Engineer: A methionine on one of the target's helices has binder side chains gathered around it. The target is a bacterial cobalamin biosynthesis precorrin-8X methylmutase CobH/CbiC domain-containing protein, possibly just one domain, and the design is an 81-residue minibinder.

Target sequence: MEAESFRIIERQLDCSRFSPFELPIVKRVIHTTADFEYADLIRFGNHAIEKGIEAIARGADIITDVRMVEVGINKERIDKFGGNVRCFISDKGAAVIAKEKNITKTSAAMQKAKGFINSSIVVIGNAPTALLKLIDIIRTDGIRPALVIGVPVGFVDAEESKEELMKMDVPYISIKGKKGGSTVAVAIVNAMLMLAEERLCHR

Starting binder: GATLEEFLKLVEEAKKDPSEEKLEELKKVAQQLLEQGGVSDDDMKELEKEFKELMDAMGGSPKYNKIIFEIKQIIDAIEIQ

The predicted pose of the binder on its target:
């Protein structure tokens, strides 16, 4: 089933459009979404793939905005590198912050995650307000993630938040326009883990 | 509540014998959960775990990927509201 899906994608996709490191990521996004438009919309910035693989290899943590990203990340693969996957969406302290500051639950969760962001991989699979909060933290606090996978979805602020991300000098992977979602985020992370494993195996 | 129980029942049925019809019904019930609101953190974790198991059982079948993607977006919306 999966192997047949990849064969279909390879027949239809002009694979020469992508580097050897980009192609596995793009194919997995198309496979899991059933949507070839992602080939045209995906963006890699500031040496994203190299920086992400280096971060994985040194055991960087992965911070997610929603739990569907957290549970979707391949635990067997991440465990080989020693990084922790963290999601603050149900953190009770974050819920208090959201109410007190009158901000979204996902924005407050990102604020609560602040101490874990430096040199981490931050994955925004759904919420534009989590991405906007992350951008604010990077701009104001001198905190620098190793990679931002910023693929929020929806009609409100998603496109704008991703355009703001793509103007920054941090390594990023994003999706132009309104498309995205936790499925896309998981596909990107798991493809990155596979690439990191391949580097390890070829040493 | 009753809507969450219906969702979980449909997930179990789809794990055993997947069909487009069952997944479309699952999407409908997920939308009802979103509209109702009030899903606790513990219930949310159970929902997400069970849906993850469904996704794993379907093994990346291209036939169902689009509907699964759509349901996952609704699940995320339930969580972040």
């Amino acid at each position: 089933m999966e192997a047949e899906s990849f064969r279909i994608i390879e027949r239809q996709l002009d694979c020469s459009r992508f580097s050897p490191f980009e192609l596995p990521i793009v194919k997995r996004v198309i496979h899991t979404t059933a949507d070839f438009e992602y080939a045209d919309l995906i963006r890699f910035g500031n040496h994203a793939i190299e920086k992400g693989i280096e971060a994985i290899a040194r055991g960087a943590d992965i911070i997610t905005d929603v739990r569907m990203v957290e549970v979707g990340i391949n635990k067997e693969r991440i465990d080989k590198f020693g990084g922790n996957v963290r999601c603050f969406i149900s953190d009770k302290g974050a819920a208090v912050i959201a109410k007190e500051k009158n901000i979204t639950k996902t924005s407050a969760a990102m604020q609560k995650a602040k101490g874990f962001i430096n040199s981490s991989i931050v994955v925004i699979g759904n919420a534009p307000t989590a991405l906007l909060k992350l951008i604010d933290i990077i701009r104001t606090d001198g905190i620098r993630p190793a990679l931002v996978i910023g693929v929020p979805v929806g009609f409100v602020d998603a496109e704008e938040s991703k355009e703001e991300l793509m103007k920054m000098d941090v390594p990023y992977i994003s999706i132009k326009g309104k498309k995205g979602g936790s499925t896309v985020a998981v596909a990107i992370v798991n493809a990155m883990l596979m690439l990191a494993e391949e580097r390890l195996c070829h040493r | 509540g009753a809507t969450l129980e219906e969702f979980l029942k449909l997930v179990e049925e789809a794990k055993k014998d997947p069909s487009e019809e069952k997944l479309e019904e699952l999407k409908k019930v997920a939308q009802q959960l979103l509209e109702q609101g009030g899903v606790s953190d513990d219930d949310m974790k159970e929902l997400e775990k069970e849906f993850k198991e469904l996704m794993d059982a379907m093994g990346g079948s291209p036939k169902y990927n689009k509907i699964i993607f759509e349901i996952k977006q609704i699940i995320d919306a339930i969580e972040i509201q």

Analyst: That is Met68, which the binder meets with helices 3 and 4. All structures and binding outcomes here are computed, not measured.

Engineer: Round one changes the binder's glutamine 73 to asparagine, in helix 4, where it grazes the target's Val153 and Gly180. Does that weaken or strengthen binding?

Analyst: It strengthens predicted binding, so Asn73 is carried forward. It lightly touches the target's Asn126, Val153, Gly181 and Ser182. Elsewhere, binder Asp41 gains a salt bridge to target Lys105, and binder Lys72 a hydrogen bond to target Thr183. The shorter amide may let the helix settle better.

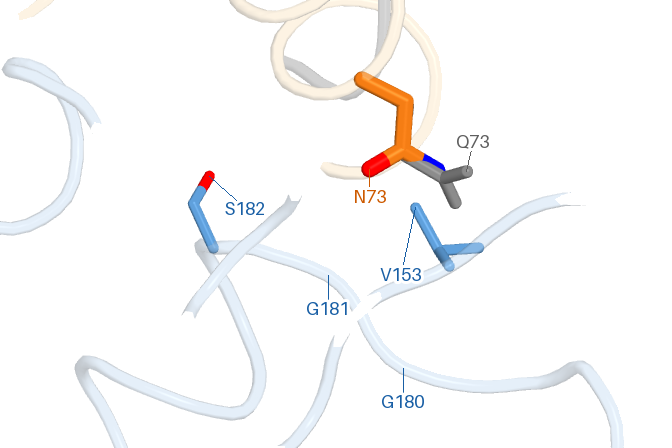
Glutamine 73 to asparagine, with the old side chain gray, the new one orange, and the target's Val153, Gly180, Gly181 and Ser182 blue. Only one of the repeated predictions is pictured each time, with dashes for its possible hydrogen bonds; a bond that most other predictions lack is treated as absent in the text.

Engineer: Binder Ile80, in helix 4, rests against target Thr106. After changing isoleucine 80 to glutamine, does the design bind more or less avidly?

Analyst: Far less avidly than the best design so far, the prediction suggests. No reliable pose emerges, so the new contacts are unknown. A longer, polar side chain may be a poor substitute for compact hydrophobic packing.

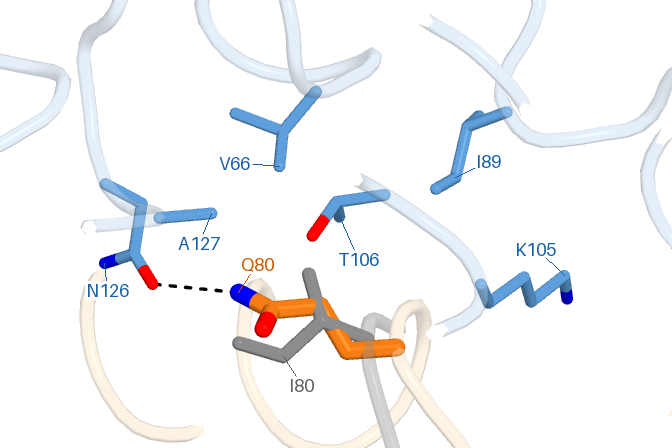
Isoleucine 80 to glutamine, with the target's Lys105, Thr106 and Asn126.

Engineer: Does changing isoleucine 80 to serine, at that same contact with target Thr106, reduce affinity?

Analyst: Yes, predicted affinity falls sharply. Ser80 still touches the target's Thr106, makes backbone hydrogen bonds with Lys105 and Thr106, and hydrogen-bonds to Asn126. Binder Asn73 and Gln81 also gain contacts, but Pro62 and Asn65 lose theirs. The added polar bonds apparently cannot replace isoleucine's nonpolar bulk.

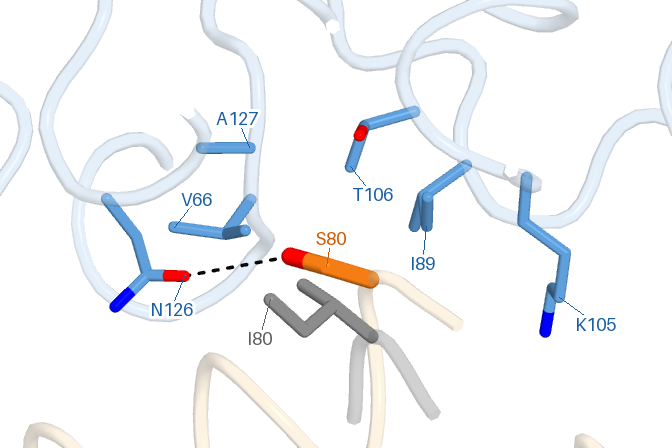
Isoleucine 80 to serine, with the target's Lys105, Thr106 and Asn126.

Engineer: Pro62, in a binder loop, leans on target Ser5. Proline 62 to methionine: good idea or bad idea for binding?

Analyst: Neither, really. Modelled binding holds steady, and proline stays. Met62 touches the target's Ser5, His31 and Ala34, while binder Asp41 leaves target Ser90 and binder Lys72 loses its hydrogen bond to target Thr183. The gains and losses may cancel.

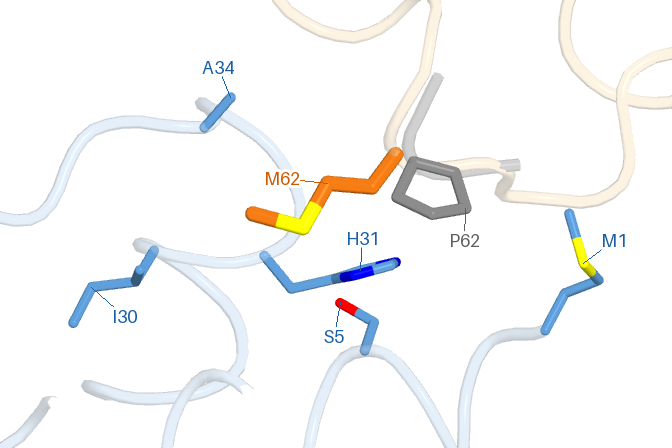
Proline 62 to methionine, with the target's Ser5, His31 and Ala34.

Engineer: Gly60, in the same loop, just brushes target His31. Does changing glycine 60 to aspartate weaken or strengthen binding?

Analyst: Neither; it's predicted to be steady, so glycine remains. Asp60 packs against His31 and hydrogen-bonds to it, but also sits near the target's Glu2, whose like charge could offset the benefit.

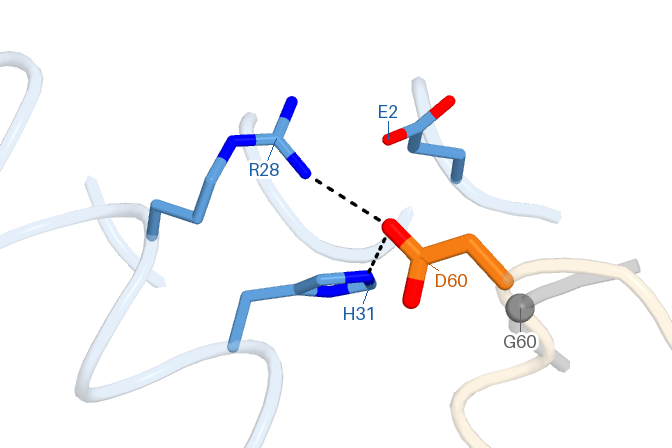
Glycine 60 to aspartate, with the target's Glu2, Arg28 and His31.

Engineer: Binder Ile75, in helix 4, lies against target Met68. After changing isoleucine 75 to leucine, does the design bind more or less avidly?

Analyst: Much less avidly in the prediction, so isoleucine stays. Leu75 has no consistent target contact. The two are equal in size and both hydrophobic, which suggests that where the side chain branches matters for meeting Met68.

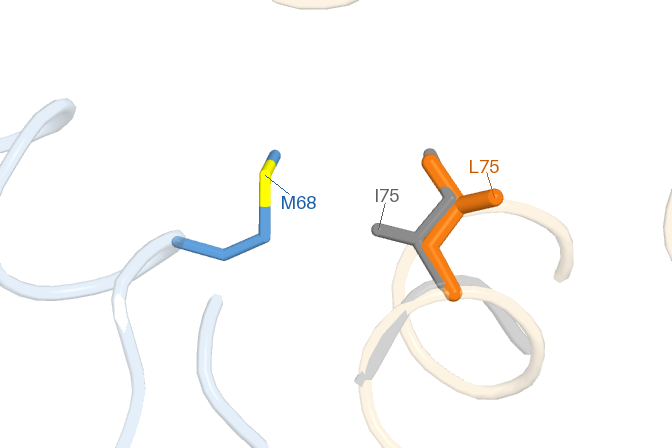
Isoleucine 75 to leucine, with the target's Met68.

Engineer: This round returns to the binder residue resting on target Thr106. Does changing isoleucine 80 to valine reduce affinity?

Analyst: No, computed affinity seems steady, though Ile80 is retained. Valine keeps the Thr106 contact. Unlike glutamine or serine, it is hydrophobic and branches next to the backbone, which probably preserves the fit against threonine's methyl group.

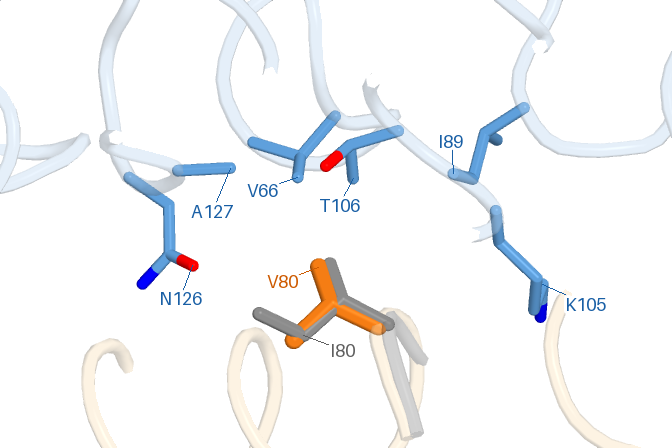
Isoleucine 80 to valine, with the target's Val66, Thr106 and Asn126.

Engineer: Binder Asp76, in helix 4, touches the target's Val66, Met68 and Asn126 and hydrogen-bonds to Ser182. Aspartate 76 to methionine: good idea or bad idea?

Analyst: Bad idea by the prediction; binding drops steeply, and aspartate stays. The binder cannot be placed with confidence, so any explanation is tentative. Methionine is longer and lacks the carboxylate that likely anchors this position to Ser182.

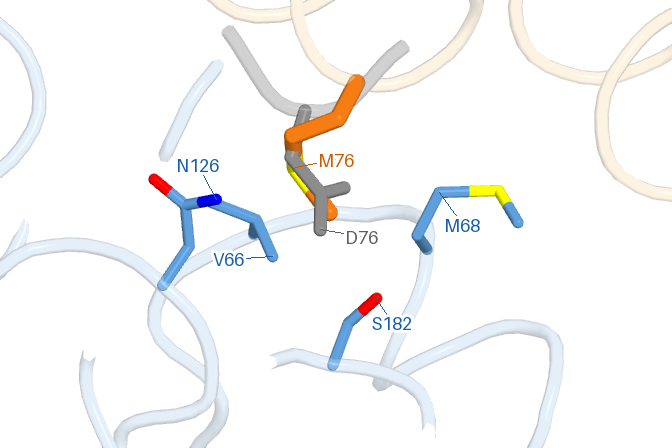
Aspartate 76 to methionine, with the target's Val66, Met68, Asn126 and Ser182.

Engineer: Back at the binder's loop contact with target Ser5, does changing proline 62 to histidine weaken or strengthen binding?

Analyst: Neither; expected binding is about the same, and proline is kept. His62 also rests on Ser5. With proline, methionine and histidine faring alike, this position appears tolerant.

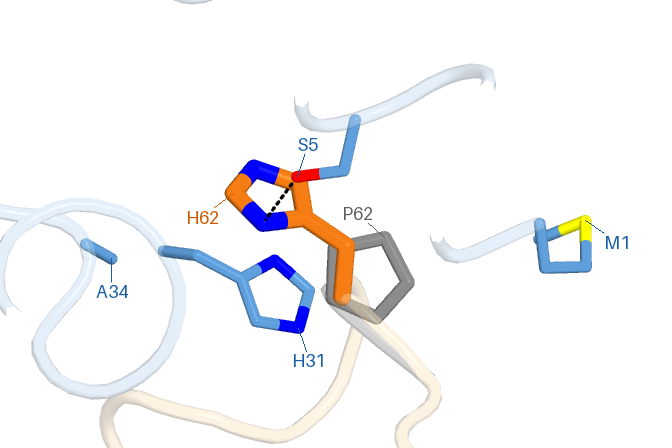
Proline 62 to histidine, with the target's Met1, Ser5, His31 and Ala34.

Engineer: Gly59, also in that loop, has no lasting target contact. After changing glycine 59 to tryptophan, does the design bind more or less avidly?

Analyst: Far less avidly, as modelled, so the mutation is dropped. Trp59 hydrogen-bonds to the target's Glu2 and packs against Glu2, Arg28, His31 and Thr32. Binder Met55 and Glu79 gain packing, but Asp41 loses the target's Ser90 and Lys105, and binder Pro62 loses target Ser5. The large ring may shift the binder, or the loop may need glycine's flexibility.

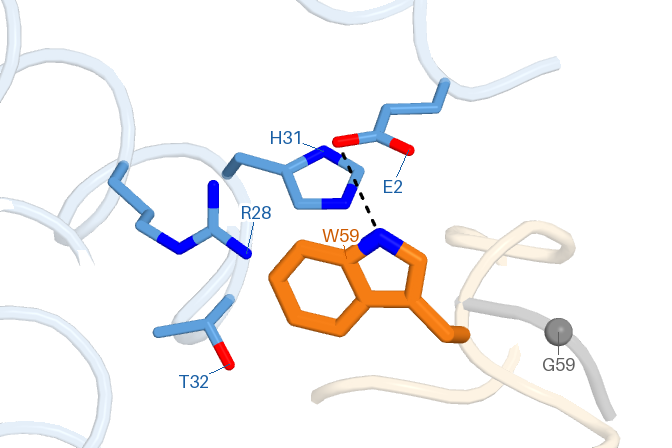
Glycine 59 to tryptophan, with the target's Glu2, Arg28, His31 and Thr32.

Engineer: Binder Glu48, in helix 3, touches the target's Arg67 and Met68 and forms a salt bridge with that arginine. Does changing glutamate 48 to isoleucine reduce affinity?

Analyst: No, predicted affinity increases, and Ile48 joins Asn73 in the best design so far. It touches the target's Arg67 and Met68 and now Val71 too. Its salt bridge goes, as do binder Asp41's bridge to target Lys105 and binder Asp76's contact with Met68. Covering this largely nonpolar patch seems to outweigh those losses.

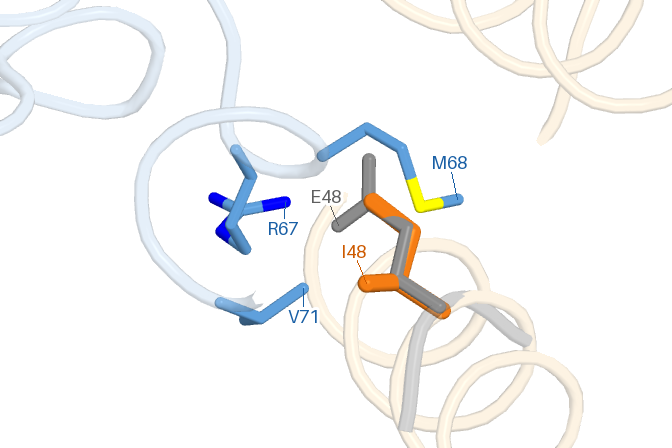
Glutamate 48 to isoleucine, with the target's Arg67, Met68 and Val71.

Engineer: With Ile48 in place, binder Gly60 still only skims target His31. Glycine 60 to aspartate again: good idea or bad idea?

Analyst: Neither, really. Computed binding holds steady, and glycine stays. Asp60 hydrogen-bonds to the target's His31 and packs against both it and Glu2, while binder Pro62 loses target Ser5. Repulsion from Glu2 may again cancel the gain.

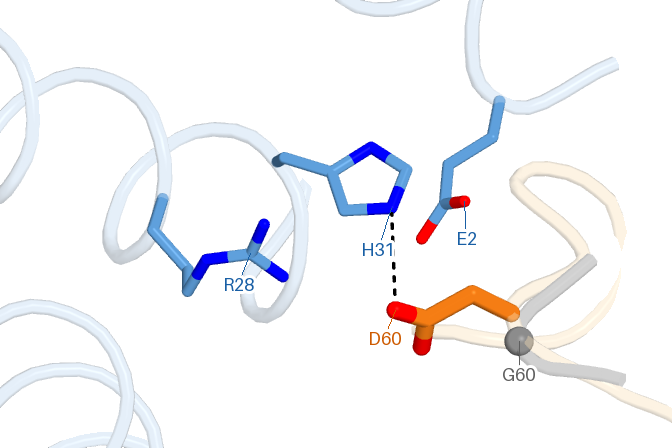
Glycine 60 to aspartate, with the target's Glu2, Arg28 and His31.

Engineer: Binder Ile48 covers the target's Arg67, Met68 and Val71. Does changing isoleucine 48 to valine weaken or strengthen binding?

Analyst: Neither; the prediction is steady, so Ile48 remains. Valine reaches the same residues, and binder Met55 and Asp76 pick up contact with Met68. A smaller branched hydrophobic side chain appears sufficient here.

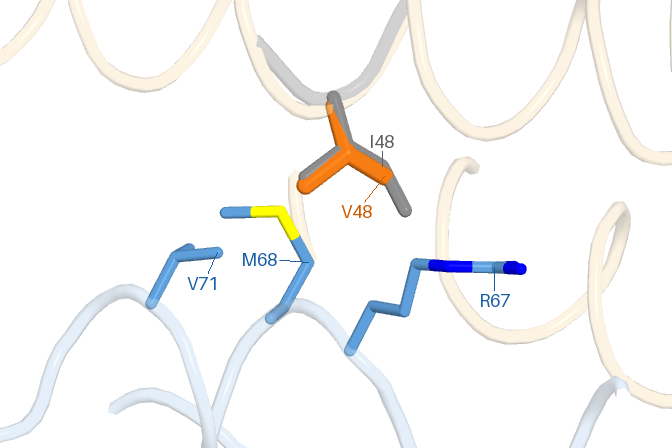
Isoleucine 48 to valine, with the target's Arg67, Met68 and Val71.

Engineer: Binder Ile80 still sits on target Thr106. After changing isoleucine 80 to alanine, does the design bind more or less avidly?

Analyst: Much less avidly, going by the prediction, and isoleucine stays. Ala80 only grazes the target's Lys105, Thr106 and Asn126, and binder Phe51 loses target Met68. Being nonpolar is apparently not enough without the bulk of valine or isoleucine.

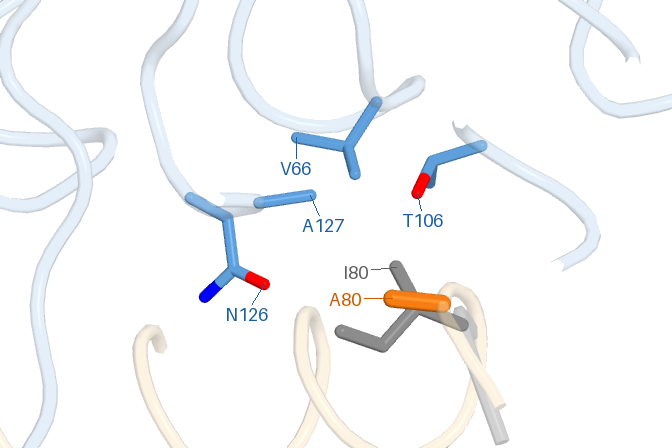
Isoleucine 80 to alanine, with the target's Val66, Thr106, Asn126 and Ala127.

Engineer: Binder Lys16, in helix 1, makes no persistent contact with the target. Does changing lysine 16 to asparagine reduce affinity?

Analyst: No, modelled affinity seems steady, and lysine is kept. Asn16 makes no persistent contact either, probably because this position lies away from the interface.

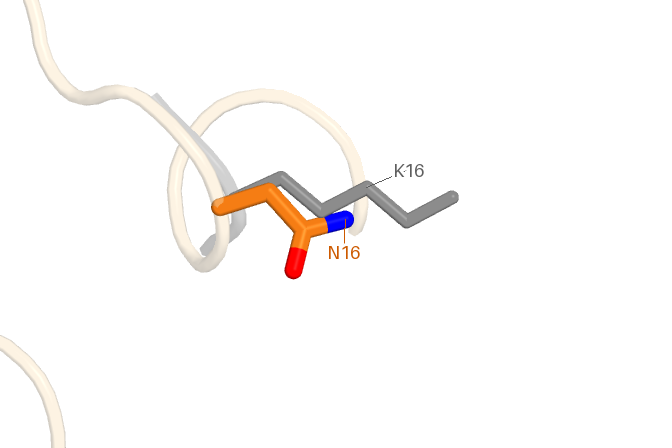
Lysine 16 to asparagine, with no target residue close enough to be drawn.

Engineer: Which design comes out best overall?

Analyst: The one combining glutamine 73 to asparagine with glutamate 48 to isoleucine. It is predicted to bind far better than the start, with a confidently modelled interface.

Final binder: GATLEEFLKLVEEAKKDPSEEKLEELKKVAQQLLEQGGVSDDDMKELIKEFKELMDAMGGSPKYNKIIFEIKNIIDAIEIQ

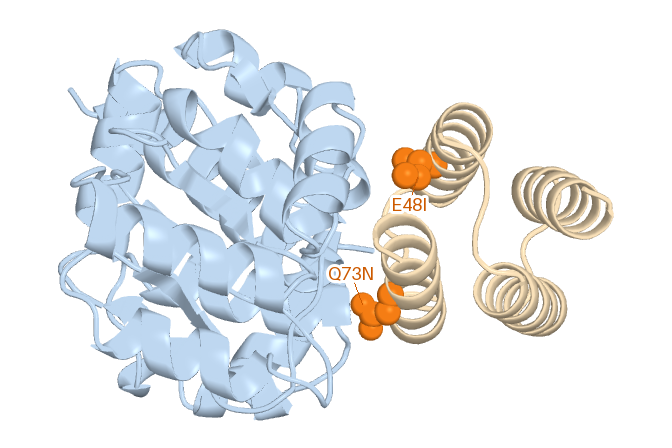
The whole final complex, with the target pale blue, the binder pale orange, and the changed side chains, Ile48 and Asn73, as orange spheres.

Engineer: What does this target want from a binder?

Analyst: The predictions favor hydrophobic cover around the target's Met68 and Val71, with isoleucine or valine at binder position 48 and isoleucine rather than leucine at 75. They favor isoleucine or valine at 80 against target Thr106, and short polar side chains, Asn73 and Asp76, near the target's Asn126 and Ser182.

Other modelled contacts are untested by mutation: binder Phe51 on target Met68, binder Asn65 at the backbone of target His31, binder Phe69 and Lys72 on target Thr183, and binder Glu79 in a salt bridge with target Arg67.

The substitutions tried at binder positions 16, 60 and 62 make little difference. The predictions argue against small or polar residues at 80, methionine at 76 and tryptophan at 59, even where a mutation adds contacts.